# Fitting a helical minibinder to a DUF3987 protein

How can a small protein cover a long stretch of oily side chains while accommodating the charges scattered along it? That is the problem posed by this largely helical site on a DUF3987 domain-containing protein from Bacteroidales.

Target sequence: RIIRKVATFDFKGKEQPMELTFSREAHRKLCQWKESVNNAIYSATESEAEKAVCGKLEIYLMRFCLIIRVMKDICTGESAAMIDTGSAEAAIELVEYFREMENRVIRVSLSGNLDKRQSELLDALPYDFRTSDAIDIGRAVGMSESTVKRFLKNTAIFRKEEHGRYTKMSCDP

Starting minibinder, 67 residues: GRKEEIIELIIERQEALLNAIDELHESMKKEAREKGRSEEEIEELDDIHREVKDMIREDSEEEIEAI

Computed backbone of the complex, before any changes:
Amino acid sequence: RIIRKVATFDFKGKEQPMELTFSREAHRKLCQWKESVNNAIYSATESEAEKAVCGKLEIYLMRFCLIIRVMKDICTGESAAMIDTGSAEAAIELVEYFREMENRVIRVSLSGNLDKRQSELLDALPYDFRTSDAIDIGRAVGMSESTVKRFLKNTAIFRKEEHGRYTKMSCDP
Amino acid sequence: GRKEEIIELIIERQEALLNAIDELHESMKKEAREKGRSEEEIEELDDIHREVKDMIREDSEEEIEAI
């Protein structure tokens, strides 16, 4: 099965969308990467800033796949029919260089949007805590159990260490 | 404040990505020379490298302006 995506790259002053064709294995690698990104940080808040960052990472990934294929064609003197697994993996490695920095950007962008109760809960929480502790403290500031659990999904602020246990991600340099 | 902190992070990200692109470019030029590609083909890799770095810088500038 051939998977097609569109990418845009300016080269020698020409702008045009280019269709990328992926092998099944390359497409599977890209999907696995997208899942890992979504699971690690971005899905818990579903903010517009997180959607924009996720989208930018995917745009870079598609552009790098195209760039790497074009560079390989020049190196070999041949034209590949599709993006292979190796090219997809190389593109992922390039995008991973700044993935950690994107997490920090999201954290800074979102921390200014906490309401009063969220701020009070965050201030009262220890660095390492259990969901039950957060629920108890959240009740004291007027937050329901479901509201607290939704707040703990904010991966810009909290890291889930294991089921029911979190740490604060406010460790700035 | 916060706006300046975000700008610094975007710049750090840009620098890391530009360095990674430099490494890819050098690796591809080495391979091309080993495979006997012409100097014109090597120059094409240089052109791609320049355009990719310009793209990354332009994207970062746009992101900073949007703050």
């Amino acid at each position: 099965r051939i998977i097609r995506k569109v990418a845009t790259f300016d080269f020698k002053g020409k702008e045009q969308p280019m269709e990328l064709t992926f092998s099944r294995e390359a497409h599977r690698k890209l999907c696995q990467w997208k899942e890992s990104v979504n699971n690690a940080i971005y899905s818990a808040t579903e903010s517009e800033a997180e959607k924009a960052v996720c989208g930018k990472l995917e745009i870079y990934l598609m552009r790098f796949c195209l760039i790497i294929r074009v560079m390989k064609d020049i190196c070999t003197g041949e034209s590949a029919a599709m993006i292979d697994t190796g090219s997809a993996e190389a593109a992922i490695e390039l995008v991973e260089y700044f993935r950690e920095m994107e997490n920090r950007v999201i954290r800074v962008s979102l921390s200014g949007n906490l309401d009063k109760r969220q701020s009070e809960l965050l201030d009262a929480l220890p660095y390492d805590f259990r969901t039950s502790d957060a629920i108890d403290i959240g009740r004291a500031v007027g937050m329901s159990e479901s509201t607290v659990k939704r707040f703990l999904k904010n991966t810009a602020i909290f890291r889930k260490e294991e089921h029911g246990r979190y740490t604060k991600m406010s460790c700035d340099p | 404040g916060r706006k300046e902190e975000i700008i610094e992070l975007i710049i750090e990200r840009q620098e890391a990505l530009l360095n990674a692109i430099d490494e890819l470019h050098e690796s591809m030029k080495k391979e091309a020379r080993e495979k006997g590609r012409s100097e014109e083909e090597i120059e094409e890799l240089d052109d791609i490298h320049r355009e990719v770095k310009d793209m990354i810088r332009e994207d970062s500038e746009e992101e900073i302006e949007a703050i």

All structures and binding effects here are inferred by computation, and none is measured. Each round makes substitutions in the working design, the best so far, and only an improvement replaces it.

## Round 1

What does E41→I + E63→I do to the binder?

Prediction: It scores far below the starting design. E41 only grazes target I74, but E63 forms a salt bridge with target K56, which isoleucine cannot make. That loss may matter, though the variant has no reliable modelled position to inspect.

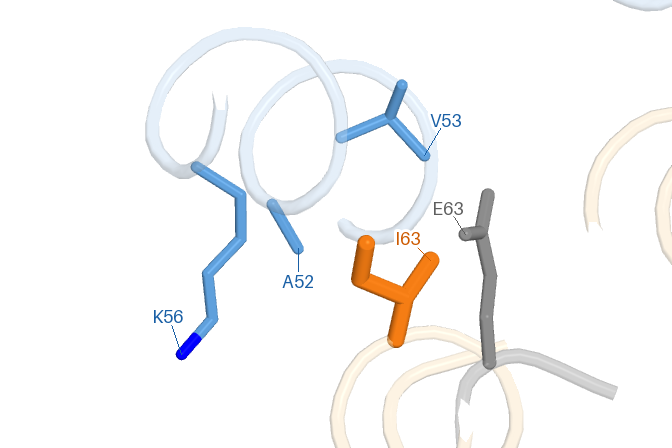
E63→I near target A52, V53 and K56, with the old side chain gray, the new one orange and target residues blue. Only one of the repeated predictions is pictured each time, with dashes for its possible hydrogen bonds; the discussion ignores those that don't recur across predictions.

## Round 2

How does R2→L + E5→G + E51→D + D59→Y fare?

Prediction: The model makes binding far less likely. L2 keeps arginine's contacts, but the shorter G5 and D51 let go of target V108 and F11. Y59 trades a salt bridge with target R63 for packing around target Y60 and a hydrogen bond to target E102, apparently too little compensation.

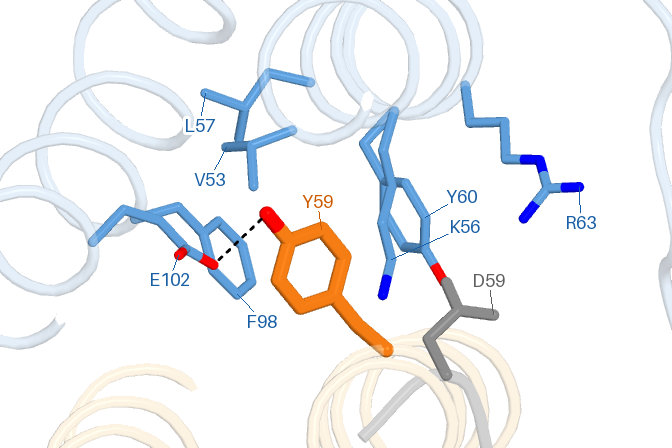
D59→Y among target K56, Y60, R63, F98 and E102.

## Round 3

What follows from M28→I + V52→I?

Prediction: The variant is predicted to bind worse. Flexible M28 spans target M71, K72 and C75, whereas branched isoleucine reaches only M71. Position 52 keeps target I67 but loses F9. Either loss could contribute.

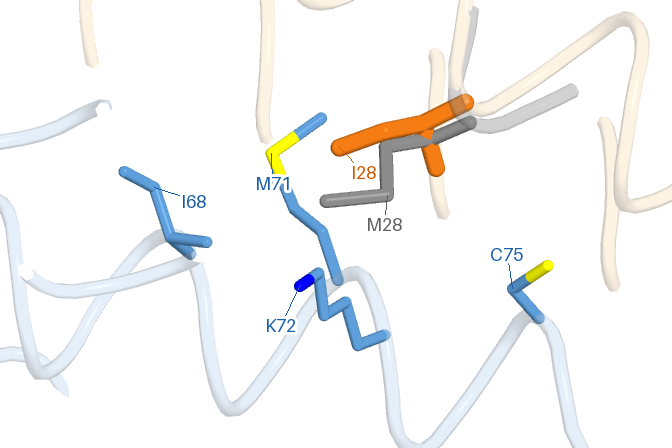
M28→I beside target M71, K72 and C75.

## Round 4

What about E5→R + E51→L?

Prediction: This pair scores above the working design and is carried forward. R5 still rests against target V108 but removes a negative charge near target D172, plausibly easing repulsion. Position 51 shifts from target F11 to F9, whose ring suits an oily leucine. Neither substitution is tested alone.

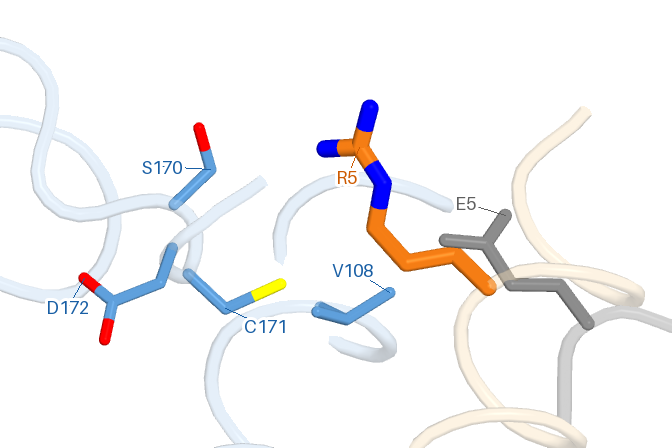
E5→R near target V108 and D172.

## Round 5

Does E44→Q + E61→Q make a difference?

Prediction: Binding is predicted to be far worse. Position 44 only brushes target I74 before and after, and position 61 has no stable partner, so their contacts offer no explanation. Elsewhere, binder L51 and V52 lose target F9.

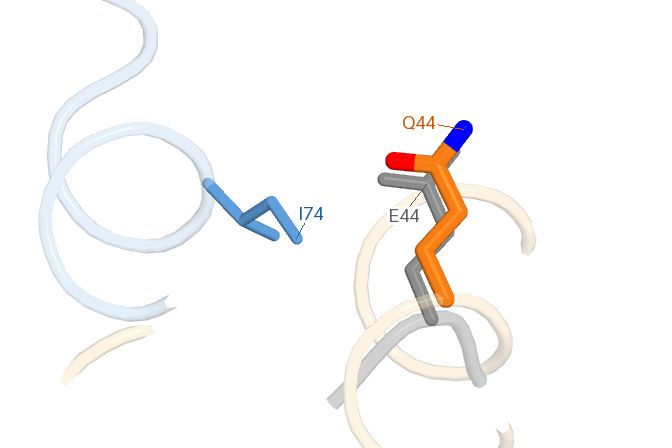
E44→Q beside target I74.

## Round 6

Where does L17→M + E63→Q leave the design?

Prediction: It scores far below the working design. Methionine preserves leucine's packing against target Y97 and F98. Q63 hydrogen-bonds to target E102 but gives up the salt bridge to target K56, making it the likelier cause.

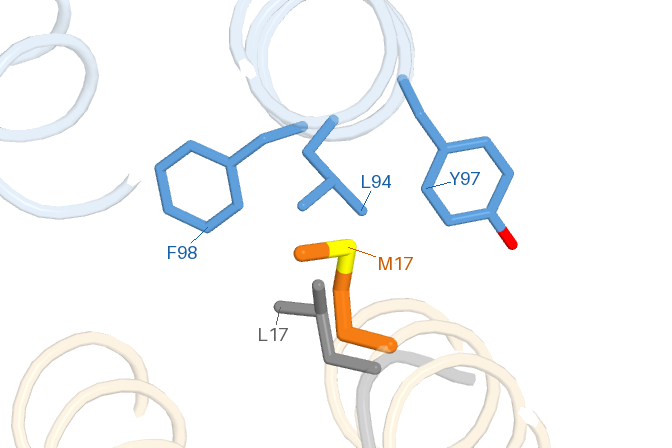
L17→M with target L94, Y97 and F98.

## Round 7

What comes of E12→T + K35→G + R37→Y + L51→V?

Prediction: The variant is far less likely to bind, by the model, and its placement is uncertain. Threonine cannot reproduce E12's salt bridge to target R104, and the residues meeting target C75 and F9 also change, so the cause stays unresolved.

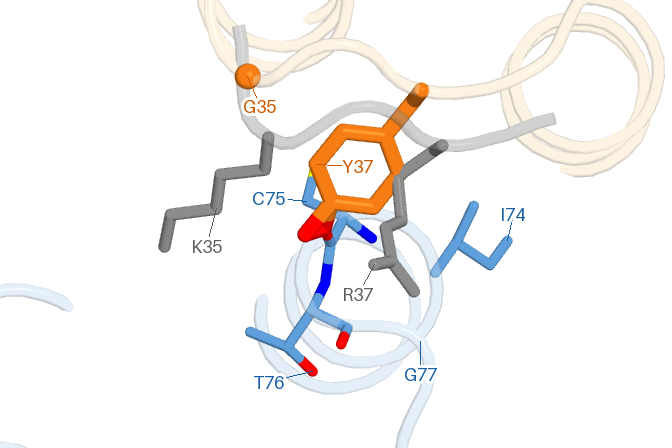
R37→Y + K35→G near target C75 and T76.

## Round 8

How does the binder respond to I10→L + E44→D?

Prediction: It is predicted to bind worse. Both positions remain marginal, skimming target V105 and I74 respectively. The effect may be indirect, since binder L51 and M55 lose target F9, and M55 also loses target F64.

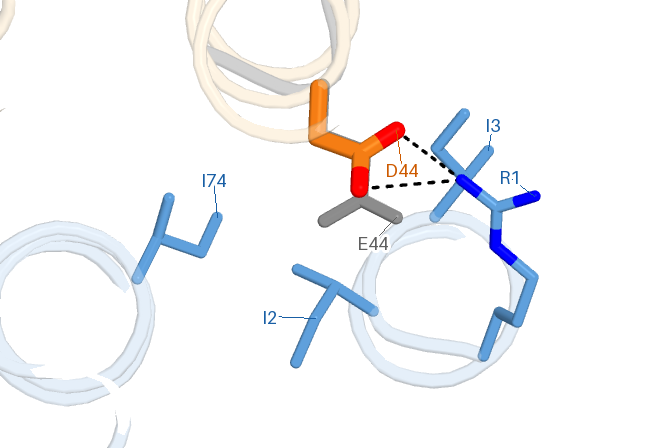
E44→D near target I74, R1, I2 and I3.

## Round 9

What happens with A16→G + L17→M + H25→T + E31→R?

Prediction: The variant is predicted to bind better, and all four substitutions enter the working design. M17 adds target F64 to its contacts with Y97 and F98, and pliable methionine often suits such aromatic clusters. G16 draws back from target Y97, position 25 stays peripheral, and R31 keeps target C75 despite the like charge of nearby K72. Individual contributions remain unknown.

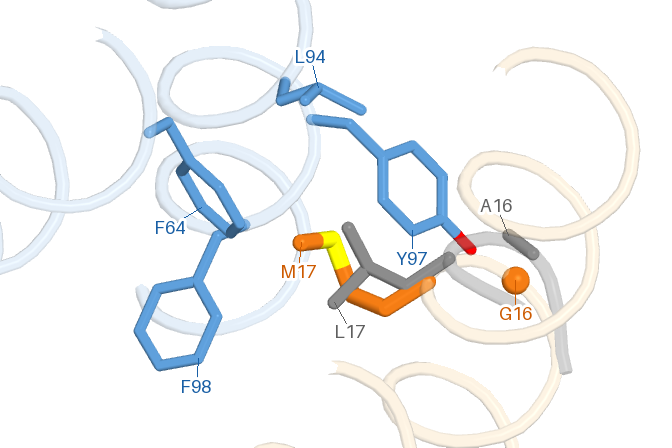
L17→M + A16→G with target F64, Y97 and F98.

## Round 10

How does I10→L + A32→W + L45→V + L51→I compare?

Prediction: It scores far below the working design. L10 gains packing with target V105, W32 adds target K72, and V45 retains leucine's partners. However, I51 loses target F11, and binder L24 and M28 lose target M71 and C75 respectively. Bulky tryptophan may displace its neighbors.

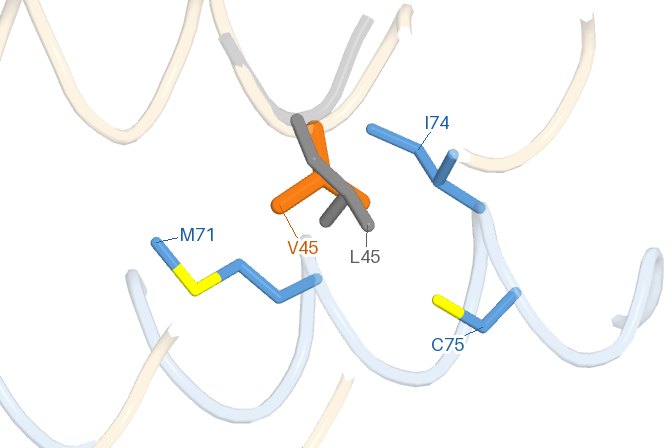
L45→V beside target M71, I74 and C75.

## Round 11

What is the effect of I6→V + L9→V?

Prediction: Modelled binding is about unchanged, so the working design stays. V6 keeps target V108 and S109, while V9 keeps target R104 and V105 but loses V108. Smaller nonpolar side chains seem sufficient here.

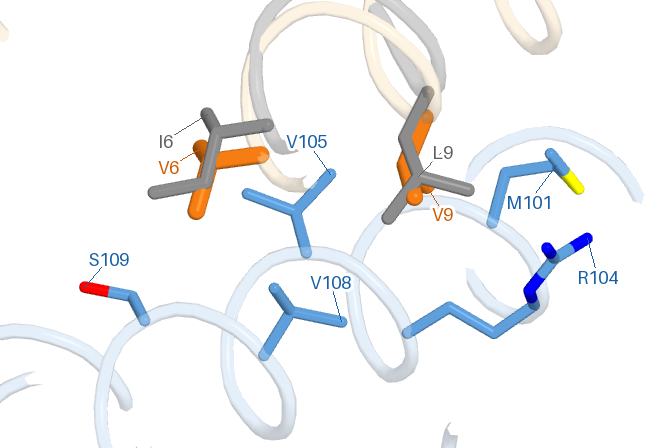
L9→V + I6→V along target R104, V105, V108 and S109.

## Round 12

What does I10→V + G16→W + I48→Y + M55→V bring?

Prediction: By the model, binding is far less likely, and no dependable arrangement emerges. Beforehand, I48 lies against target V70 and M71, and M55 against target F9 and F64. The new rings may crowd the interface, or valine may lack methionine's reach.

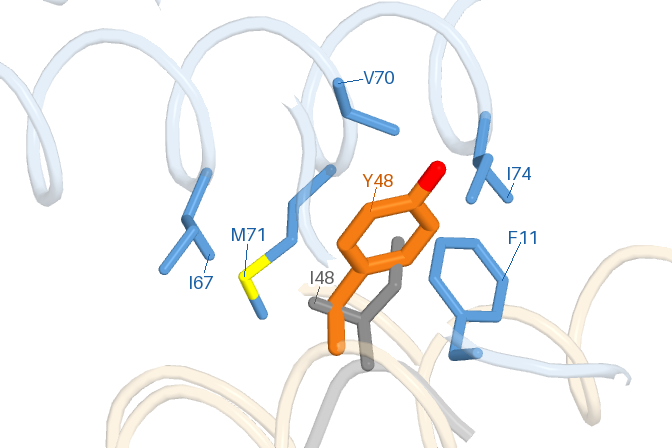
I48→Y among target F11, V70, M71 and I74.

## Round 13

How about I6→V + I48→V + L51→Q + V52→A?

Prediction: It scores roughly level with the working design and is not kept. V6 still meets target V108, V48 exchanges target V70 for F11, Q51 keeps target F11 but loses F9, and A52 retains target I67. New packing of binder M55 against target Y60 and R63 may offset the trimming.

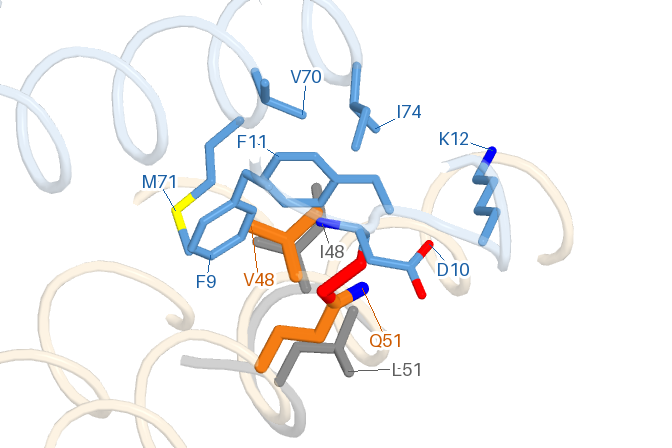
I48→V + L51→Q near target F9, F11, V70 and M71.

## Round 14

What results from A32→M + H49→F?

Prediction: The variant is predicted to bind far worse and cannot be placed with confidence. In the working design, little A32 sits against target C75, and H49 hardly reaches target M71. There may be no room for the added bulk.

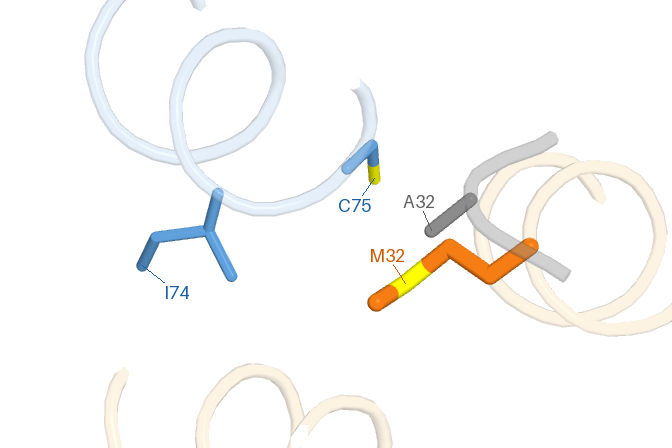
A32→M beside target I74 and C75.

## Round 15

Where does L9→V + E12→R + A32→S + E44→P land?

Prediction: It scores far below the working design. R12 abandons target M101 and the salt bridge to target R104, turning to target P173, which V9 also reaches. S32 adds a hydrogen bond to the backbone of target C75. P44 still meets target I74, but proline may distort the second helix, compounding the charge reversal.

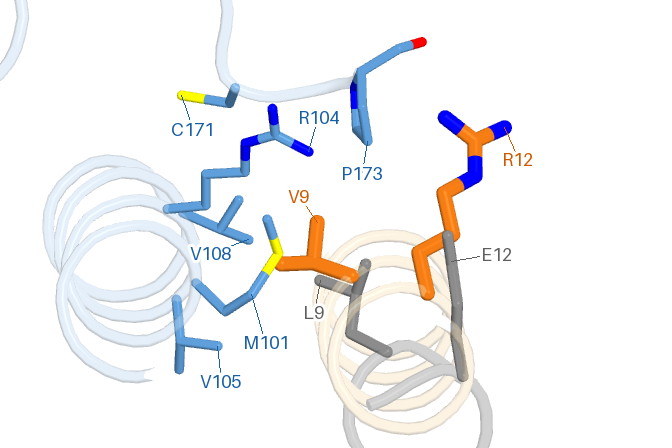
L9→V + E12→R with target M101, R104 and P173.

## Round 16

What changes with I21→F + E23→A?

Prediction: Binding becomes far less likely, by the model. F21 keeps target L94 and adds I67 and M71, while position 23 stays out of contact. Binder L24, R31 and K35 each lose packing, suggesting that the ring gains contacts at its neighbors' expense.

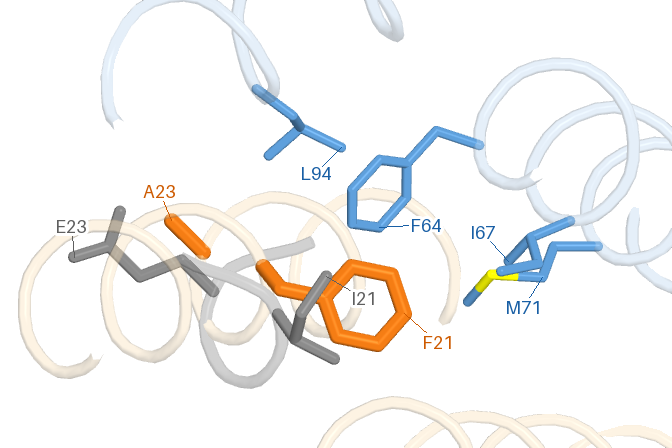
I21→F + E23→A with target I67, M71 and L94.

## Round 17

How does E41→F + I48→Y perform?

Prediction: It is predicted to bind far worse. Position 41 remains at the fringe. Y48 keeps target V70 and gains F11 and I74, but both it and binder L24 lose target M71. Together with round 12, this hints that tyrosine fits poorly here.

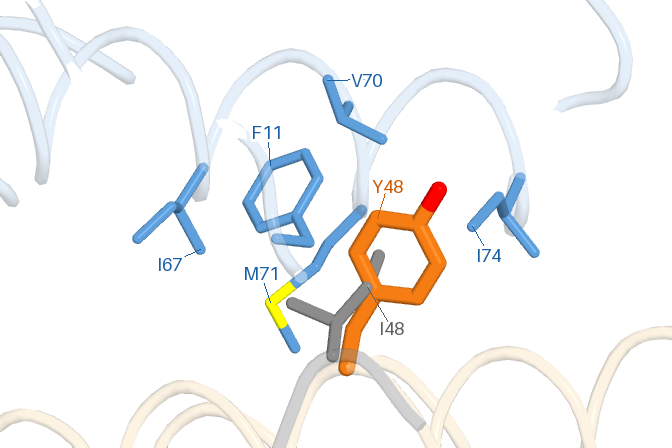
I48→Y beside target F11, V70, M71 and I74.

## Round 18

Does L9→A + G16→S alter the outlook?

Prediction: The variant is about as likely to bind, by the model, and is not adopted. A9 loses target R104 but keeps V105 and V108. S16 settles against target Y97 and M101, where glycine makes little contact, perhaps balancing the loss.

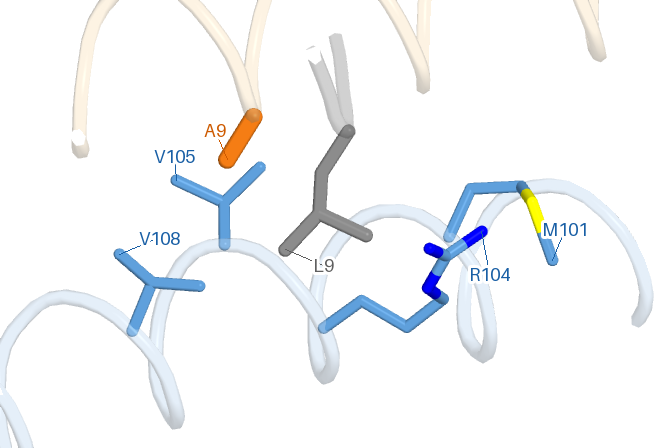
L9→A near target R104, V105 and V108.

## Round 19

What does E12→R + R13→M + M17→E + R31→I do?

Prediction: It scores far below the working design, with no trustworthy bound structure. The substitutions remove the salt-bridge partners of target R104 and E102, and put a charge where M17 meets the target's aromatic cluster. Any of these could be costly.

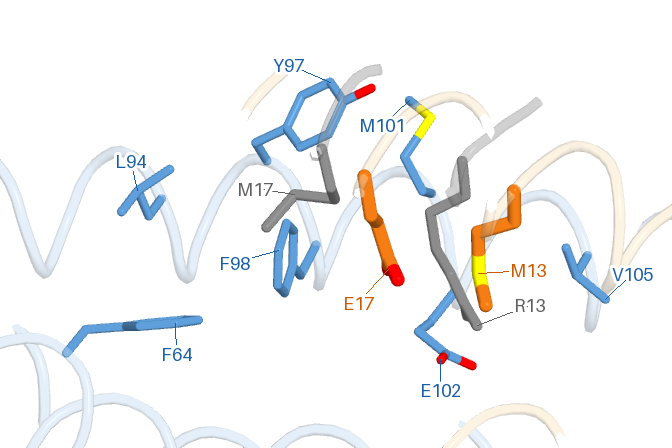
R13→M + M17→E among target F64, Y97, F98 and E102.

## What does this target want from a binder?

The best design overall comes from round 9, carries E5→R + A16→G + L17→M + H25→T + E31→R + E51→L, and is predicted to bind far better than the start.

Final sequence: GRKERIIELIIERQEGMLNAIDELTESMKKRAREKGRSEEEIEELDDIHRLVKDMIREDSEEEIEAI

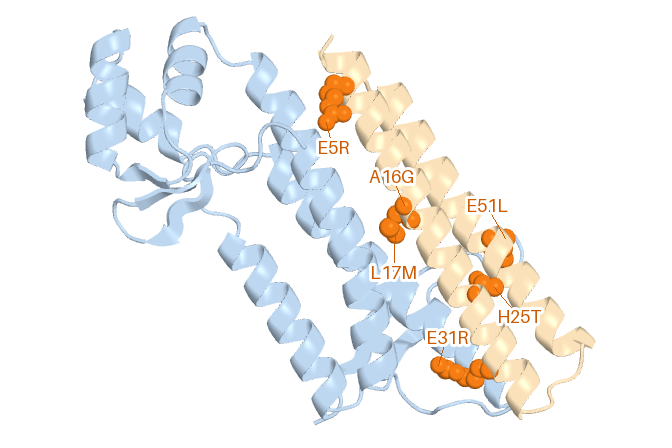
The final complex, with the target pale blue, the binder pale orange and side chains that differ from the start as orange spheres.

The predictions favor a nonpolar face of moderately sized side chains across both helices. Binder M17 meets target F64, Y97 and F98, while binder L51 and M55 share target F9. Binder L24, M28, L45 and I48 surround target M71, and small A32 lies against target C75. Smaller residues appear tolerable at binder positions 6, 9, 48 and 52, as does glutamine at 51.

They also favor complementary charges: binder E12 with target R104, binder R13 with target E102, and binder D59 and E63 with target K56. Avoiding an acid at binder position 5 may help too.

The predictions argue against breaking those salt bridges, burying a charge at binder position 17, placing aromatic rings at 21 or 48, enlarging A32 or replacing E44. Because every round combines substitutions, each of these preferences remains an inference.